# An antibody Fv against oxaloacetate decarboxylase

The binder covers a patch of strands and adjoining loops on bacterial oxaloacetate decarboxylase. The strands present a tryptophan among aliphatic, polar and charged neighbours, including several glutamates, while the loops contribute lysines and a serine–glycine stretch.

Target sequence: MVKVSDGGDISQLTAATPSSAPVQVAAPAGTGTPVTAPLAGTIWKVIVSEGQTVAAGDVLLILETMKMETEIRAAQAGTVRGIAVKSGDAVAVGDTLLTLA

Starting antibody Fv: VH: QVHLVQSGSELKKPGASVKVSCKASGYTFTSRAIKWVRQAPGQGLEWMGWINPKTGKPAYAQGFTGRFVFSLDTSVDTAFLEISSLKTEDTGIYYCATTDQQNATSPYGFARPAHVWGRGTLVTVSS VL: QSVLTQPPSASGTPGQSVNISCSGSSSIIEDNIVYWYQQLPGTAPKLLIYRNNERPSGVPDRFSGSKSDTSASLAISGLRSEDEADYYCATTDFTRRRTLFGGGTKLTVL

Folding the sequences together gives this model.
Amino acid sequence: MVKVSDGGDISQLTAATPSSAPVQVAAPAGTGTPVTAPLAGTIWKVIVSEGQTVAAGDVLLILETMKMETEIRAAQAGTVRGIAVKSGDAVAVGDTLLTLA
Amino acid sequence: QVHLVQSGSELKKPGASVKVSCKASGYTFTSRAIKWVRQAPGQGLEWMGWINPKTGKPAYAQGFTGRFVFSLDTSVDTAFLEISSLKTEDTGIYYCATTDQQNATSPYGFARPAHVWGRGTLVTVSS
Amino acid sequence: QSVLTQPPSASGTPGQSVNISCSGSSSIIEDNIVYWYQQLPGTAPKLLIYRNNERPSGVPDRFSGSKSDTSASLAISGLRSEDEADYYCATTDFTRRRTLFGGGTKLTVL
């Protein structure tokens, strides 16, 4: 797809991914990396919003385990999709919290 | 057993200064946030702010950014609240509090619930 | 002004149940953890409920918390005279990095 488009754009270093998220309900079309809970605990705060663009290292949400805060950070750049948790939710190891596309 | 021991009551005149102490014991002092809360007579709890005991950096709630100073002396595991230019409306009980979490010092100390409270220090400002 | 709104008073008789409400915007209530404190007369506040509905060790199970989009509630069942106290909800404002207290509710046991 070649759109030269105007050219340079703000997403130039991380824009290798497809330009759109899936919008249909029928077929999954997007790429996505699930972000999963590394520990059992309670979601303390979801920092990001649906559709937000993040860079590697950005804090996505804060999990509380054993009275300690654990920042869950993006492993790679992407767009936040499918936030499946809210503050106060209990999670188990491996539960999907959101997807980065 | 985590304890916070606050200094005794103070009777002051307007224009004076007061320094309230909050001595911690039973935990590693730099591992938990110290919060300050005011309660005027017959009134509710009013969050004044907090201090990160690892960095020594205070943060103040709106309305407490002028005459109120949080500080620490880590050599004696003590937090301080100093109030300058006292006014009669500063009369109240001043609490220090910390969390039950140990070995975690994060930028989120404002968000951790206060679990262990000092008994409070009554400051009375009267002409 | 309190961002969290509580009724200034509540009352009940021994043995009955009472609920104390705490209202705010969804960005404050729904999106954050809610805590409750009990302040007995002449004493420092005590953490009663944390993480919306969890009780610290030593808090009787007749105290319970719940939360919805714009409201949190403290329920006290089997009301006793020693429950006469002020009750405060609290939460956080992550954007402005501050703790919020409700205005408090004075519970009278008649």

Residues are numbered sequentially along each chain, not by an antibody convention. Nothing here rests on binding measurements: every structure and outcome is predicted. Each design is built on the best sequence so far, called the parent sequence, and compared with it.

## The heavy-chain CDR3 and the light-chain loops

Design 1, heavy-chain Y108E with light-chain D31W+Y35F, ranks far worse than the starting sequence. In the parent, heavy-chain Y108 rests against target I62 and E71 and hydrogen-bonds to E71. Light-chain D31 makes backbone hydrogen bonds with target K45 and S87, and light-chain Y35 hydrogen-bonds to target W44. The variant cannot be placed reliably. A glutamate facing E71 and the loss of the Y35 hydroxyl are plausible costs, but the mutations cannot be separated.

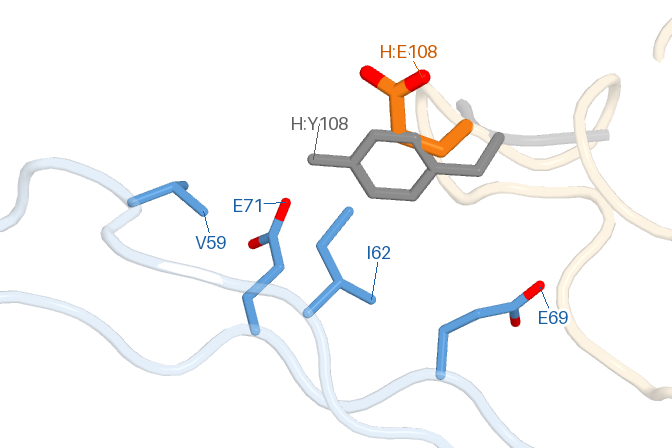
Heavy-chain Y108E, overlaid on the parent pose, with the old side chain gray, the new one orange, and target V59, I62, E69 and E71 blue. In every panel, a dashed line is a polar contact in that particular model; some don't hold up in repeat predictions, and the text doesn't count them.

Light-chain D31N+I33K+F94Y, design 2, also underperforms by a wide margin in silico. Light-chain I33 normally lies against target W44 and S87, and light-chain F94 against target K45. No dependable binding mode emerges to compare with these. Removing the charge of D31 while adding a lysine makes this loop more positive, which may sit poorly beside target K45 and K86.

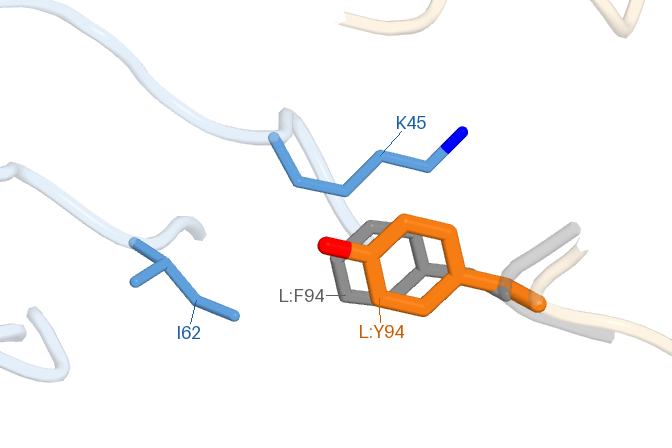
Light-chain F94Y, superimposed on the parent pose, beside target K45 and I62.

Design 3 carries light-chain R51D+F94G and ranks far worse. The parent's arginine leans on target T42 and forms a salt bridge with target E64. Aspartate would turn that pairing into like charges, and glycine would remove the ring that covers target K45. Either could matter, but the modelled complex is too uncertain to say.

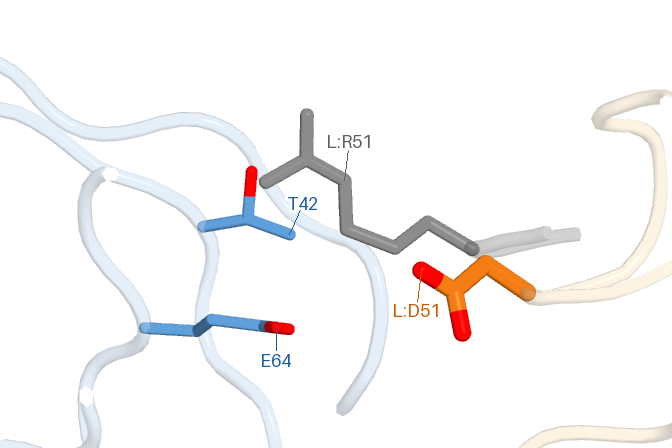
Light-chain R51D with target T42 and E64.

With heavy-chain Y108E+R112D and light-chain F94W, design 4 ranks far worse than the parent sequence and has no trustworthy placement. Heavy-chain R112 ordinarily lies against target W44 and pairs with target E64 and E69. The heavy-chain mutations would bring carboxylates up to an already acidic surface, so repulsion is a reasonable inference. The effect of the tryptophan cannot be read from this combination.

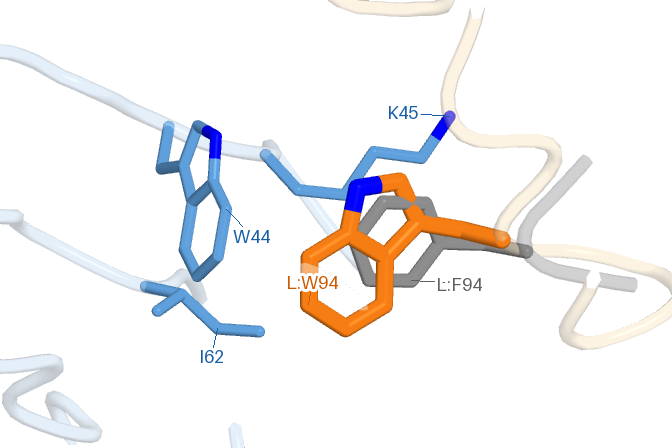
Light-chain F94W, laid onto the parent pose, with target W44, K45 and I62.

## Around the target tryptophan

Design 5 combines heavy-chain A111M with light-chain F94W and outperforms the parent in silico. The methionine contacts target W44, as the alanine did. The new tryptophan keeps the contact with target K45 and extends to target I47. Elsewhere, heavy-chain Y108 gains contact with target E69, and heavy-chain R112 with target K67. The larger side chains probably bury more nonpolar surface, although neither can be credited alone. Both mutations enter the parent sequence.

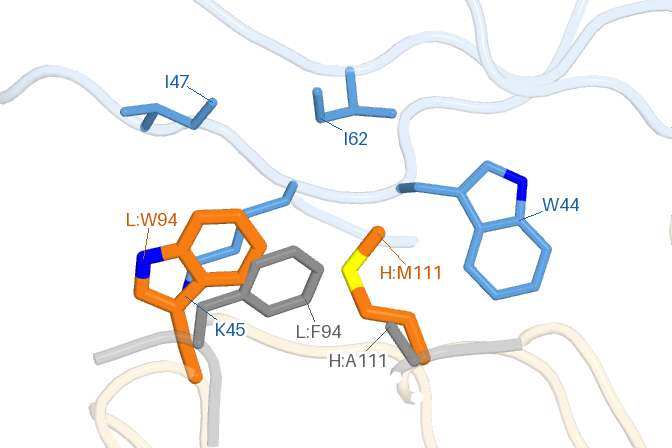
Light-chain F94W and heavy-chain A111M with target W44, K45, I47 and I62.

Light-chain R51Y+N52H, design 6, ranks about level with this new parent. The tyrosine gives up the salt bridge to target E64 but stays against target T42, reaches target W44, and hydrogen-bonds to W44 and E64. The histidine turns a glancing approach into contact with target G88 and a hydrogen bond to the backbone of target S87. These gains may simply offset the lost charge pair, and the parent is unchanged.

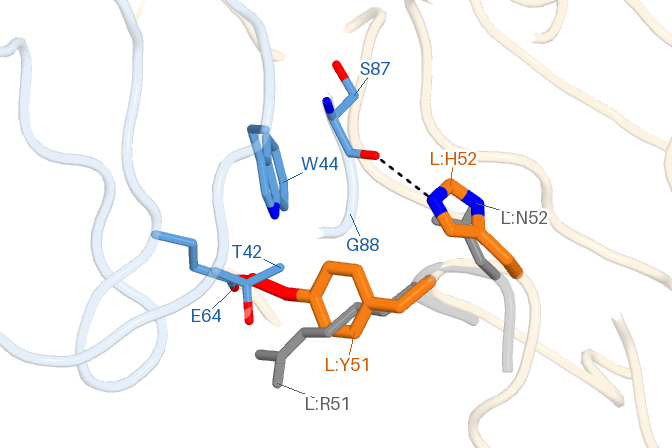
Light-chain R51Y+N52H with target T42, W44, E64, S87 and G88.

Design 7, light-chain N32Q+I33L+R51Y, ranks better. The tyrosine now lies against target T42, W44 and E64 and hydrogen-bonds to W44. The leucine keeps the isoleucine's contacts with target W44 and S87, though not G88, while the glutamine loses the asparagine's hydrogen bond to target K45.

Neighbouring contacts adjust too. Heavy-chain Y108 reaches target W44, light-chain N52 bonds to the backbone of target S87, and heavy-chain R112 lets go of target K67. Fuller enclosure of W44 could explain the gain, but R51Y was also present in the level-ranking design 6, so the credit belongs to the set. All three mutations are carried forward.

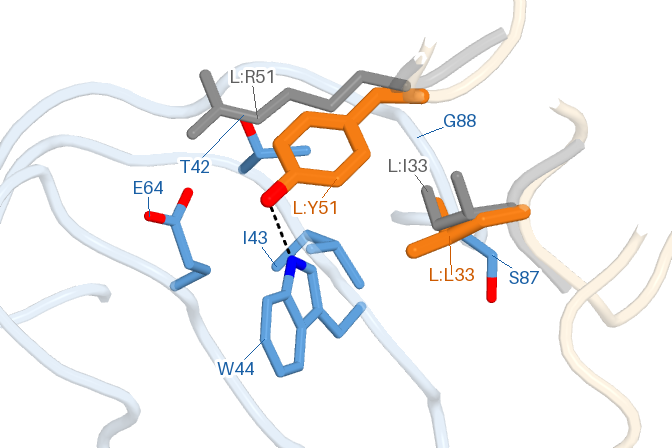
Light-chain I33L+R51Y with target T42, I43, W44, E64, S87 and G88.

## The acidic patch and the serine–glycine edge

Heavy-chain Y108F+R112M with light-chain E30D makes design 8, which underperforms severely in silico. No credible complex results, so the explanation rests on the parent. Phenylalanine lacks the hydroxyl available to bond with target E71, and methionine cannot form the salt bridges to target E64 and E69. The shorter aspartate may also struggle to reach target K86, the partner of light-chain E30. Keeping roughly the same shapes appears insufficient here.

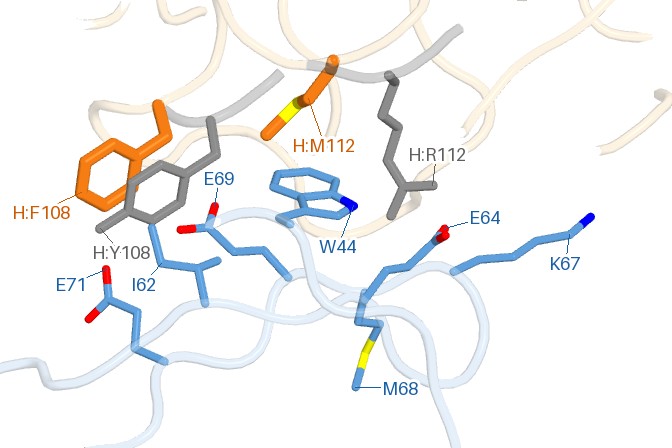
Heavy-chain Y108F+R112M with target W44, I62, E64, K67, M68, E69 and E71.

Design 9 pairs heavy-chain A104E with light-chain N52H and ranks worse. The alanine only grazes target E69, and the glutamate finds no stable partner. The histidine settles against target G88 and loses the bond to the backbone of target S87, which light-chain K67 picks up. Heavy-chain R112 and light-chain Y51 also gain hydrogen bonds, so the contacts do not readily explain the decline. Extra negative charge near target E69 is one possibility.

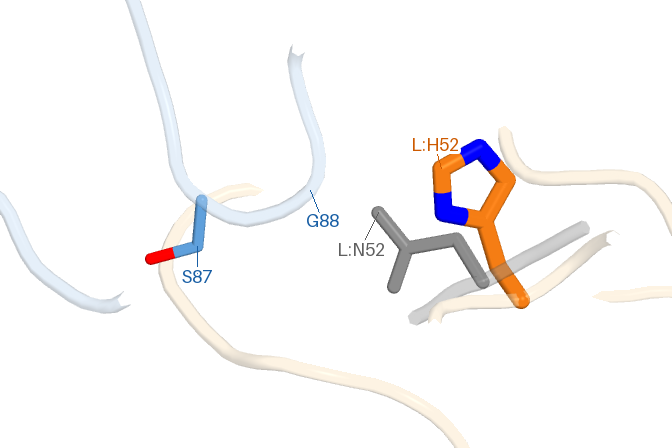
Light-chain N52H beside target S87 and G88.

In design 10, light-chain N52H+T99V leaves the ranking essentially unchanged. The histidine again meets target G88 while light-chain K67 takes over the bond to target S87. Neither threonine nor valine at light-chain position 99 engages the target consistently. This points to heavy-chain A104E as the likelier liability in design 9, without isolating it. The parent sequence stays.

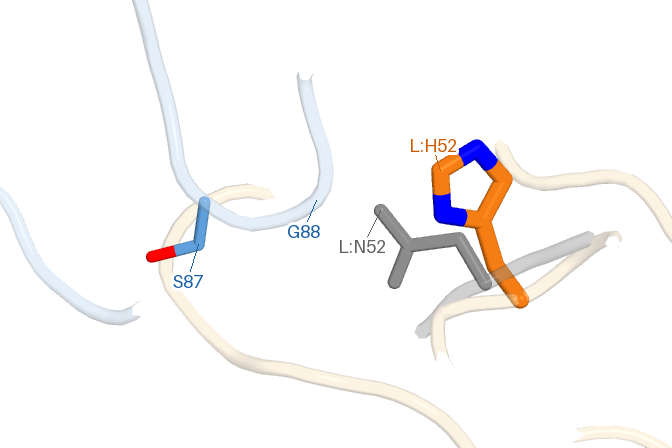
Target S87 and G88 with the light-chain N52H mutation.

Heavy-chain Q102E+N103H, design 11, ranks on a par with the parent and is not retained. Both positions brush target K67 before and after mutation, and position 103 loses a faint contact with target E69. Such peripheral residues seem to contribute little, and an added acid is evidently tolerated at this point in the loop.

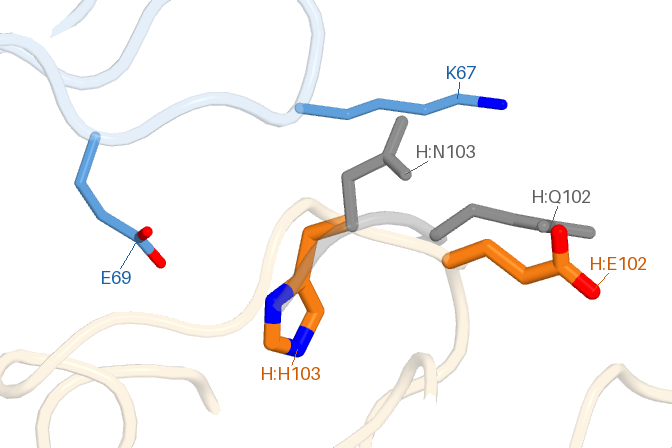
Heavy-chain Q102E+N103H near target K67 and E69.

## The light-chain CDR2 tyrosine

Design 12, heavy-chain Y108K with light-chain Q32Y+Y51M, ranks far worse. Both replaced tyrosines touch target W44 in the parent, with heavy-chain Y108 hydrogen-bonding to target E71 and light-chain Y51 to W44 itself. Light-chain Q32 only skims target K45 and S87. The variant's position on the target is unresolved. Lysine might seem a good partner for E71, but flexible chains are probably poor substitutes for these rings.

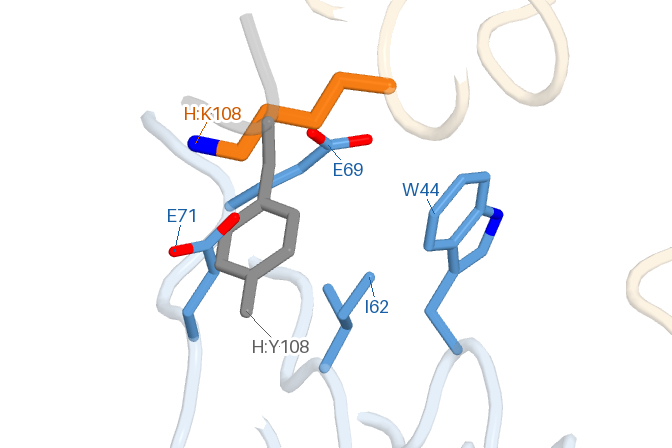
Heavy-chain Y108K with target W44, I62, E69 and E71.

Combining heavy-chain A104F+S106T with light-chain Y51L, design 13 underperforms heavily in silico. The leucine still touches target W44 but loses the tyrosine's hydrogen bond and its contacts with target T42 and E64. The threonine fails to keep the serine's hydrogen bond to target E69, and the phenylalanine makes no lasting contact.

The Fv also shifts on the target. Heavy-chain Y108 loses its contact with target W44 and its bond to E71, and light-chain E30 loses its salt bridge to target K86. Local changes appear to unsettle the wider interface, though which mutation starts this is unknown.

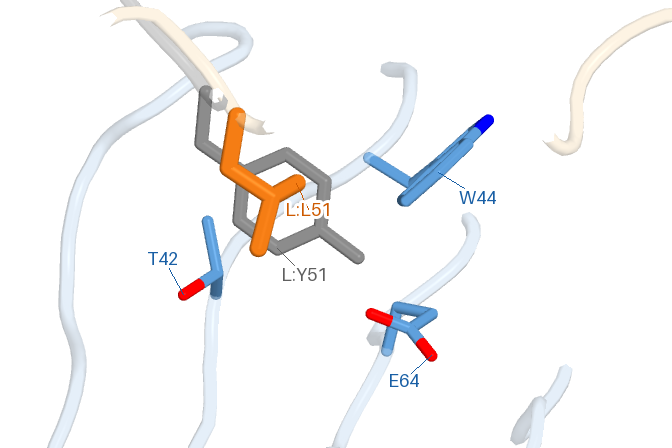
Light-chain Y51L with target T42, W44 and E64.

Design 14 introduces heavy-chain S106D and light-chain L33P+Y51N, and it ranks far worse, with no convincing bound arrangement. Aspartate would put a negative charge where serine hydrogen-bonds to target E69. Proline may distort the loop that meets target W44 and S87, and asparagine is probably too small to span target T42, W44 and E64 as tyrosine does.

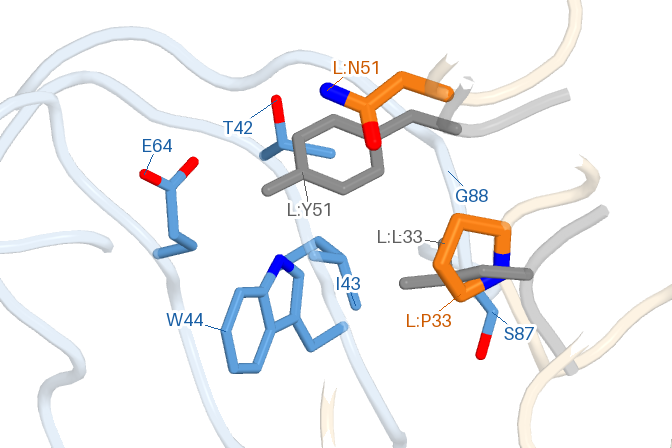
Light-chain L33P+Y51N, overlaid on the parent pose, with target T42, I43, W44, E64, S87 and G88.

## The rim and centre of the heavy-chain footprint

Heavy-chain N103H with light-chain N52H, design 15, ranks about the same as the parent sequence. The heavy-chain histidine exchanges marginal contacts with target K67 and E69 for a place against target M68. The light-chain histidine again trades its bond to target S87 for contact with G88, while light-chain K67 bonds to S87 and light-chain Y51 to target E64. These additions bring no evident benefit, and neither mutation is kept.

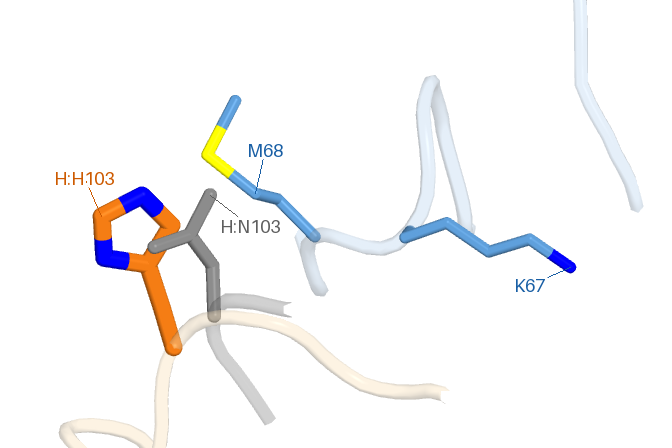
Heavy-chain N103H with target K67 and M68.

Design 16, heavy-chain R112Y with light-chain E30N+L33I, ranks worse. The tyrosine remains against target W44 and E69 and hydrogen-bonds to E69, but the arginine's salt bridges are gone. The asparagine loses the link to target K86, while the isoleucine keeps the leucine's contacts and adds target G88.

Heavy-chain Y108 also loses its contact with target W44 and its bond to E71, and light-chain D31 its backbone bond to target K45. In return, heavy-chain D100 pairs with target K67 and heavy-chain Q101 bonds to target E64, apparently without making up the difference.

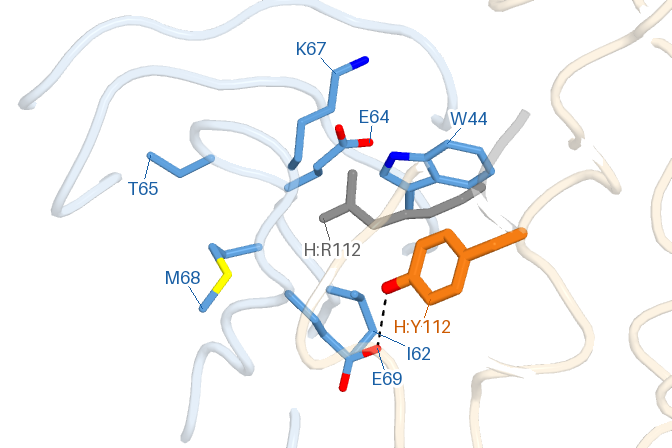
Heavy-chain R112Y with target W44, I62, E64, T65, K67, M68 and E69.

## The whole interface

The best sequence overall is design 7, which carries heavy-chain A111M and light-chain N32Q+I33L+R51Y+F94W. It ranks far better than the start, and its interface is predicted with moderate confidence.

Final antibody Fv: VH: QVHLVQSGSELKKPGASVKVSCKASGYTFTSRAIKWVRQAPGQGLEWMGWINPKTGKPAYAQGFTGRFVFSLDTSVDTAFLEISSLKTEDTGIYYCATTDQQNATSPYGFMRPAHVWGRGTLVTVSS VL: QSVLTQPPSASGTPGQSVNISCSGSSSIIEDQLVYWYQQLPGTAPKLLIYYNNERPSGVPDRFSGSKSDTSASLAISGLRSEDEADYYCATTDWTRRRTLFGGGTKLTVL

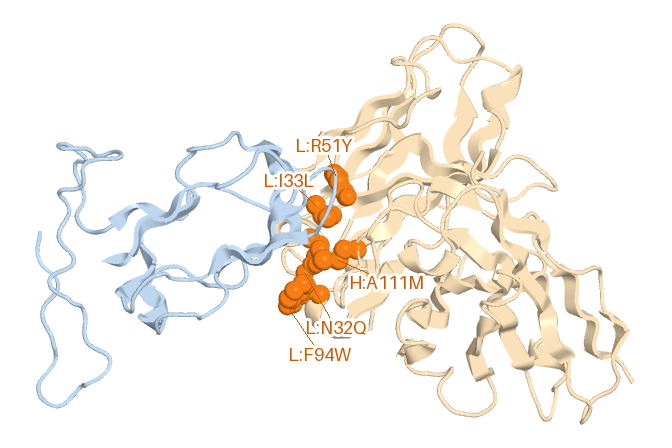
The final complex, with the target pale blue, the binder pale orange, and side chains that differ from the start as orange spheres.

The predictions favor a binder that surrounds target W44 with aromatic and aliphatic side chains: heavy-chain Y108 and M111, and light-chain L33 and Y51. Tyrosine suits this site by offering both a broad ring and a hydrogen bond, though arginine is also workable at light-chain position 51. A large aromatic at light-chain position 94 extends the cover over target K45 and I47.

Around that core, they favor complementary charges and hydrogen bonds. Heavy-chain R112 pairs with target E64 and E69, and heavy-chain S106 and Y108 bond to target E69 and E71, respectively. On the other side, light-chain E30 meets target K86, light-chain D31 makes backbone bonds with target K45 and S87, and light-chain N52 bonds to S87. Heavy-chain positions 102 and 103 and light-chain positions 52 and 99 appear to tolerate the substitutions tried.

Because every design changes several residues, the cautions for single positions are inferences. The predictions argue against acids at heavy-chain positions 104, 106, 108 and 112 near the target glutamates, and against giving up heavy-chain R112. They also disfavor lysine or proline at light-chain position 33, and small or non-aromatic replacements for the tyrosines at heavy-chain position 108 and light-chain position 51.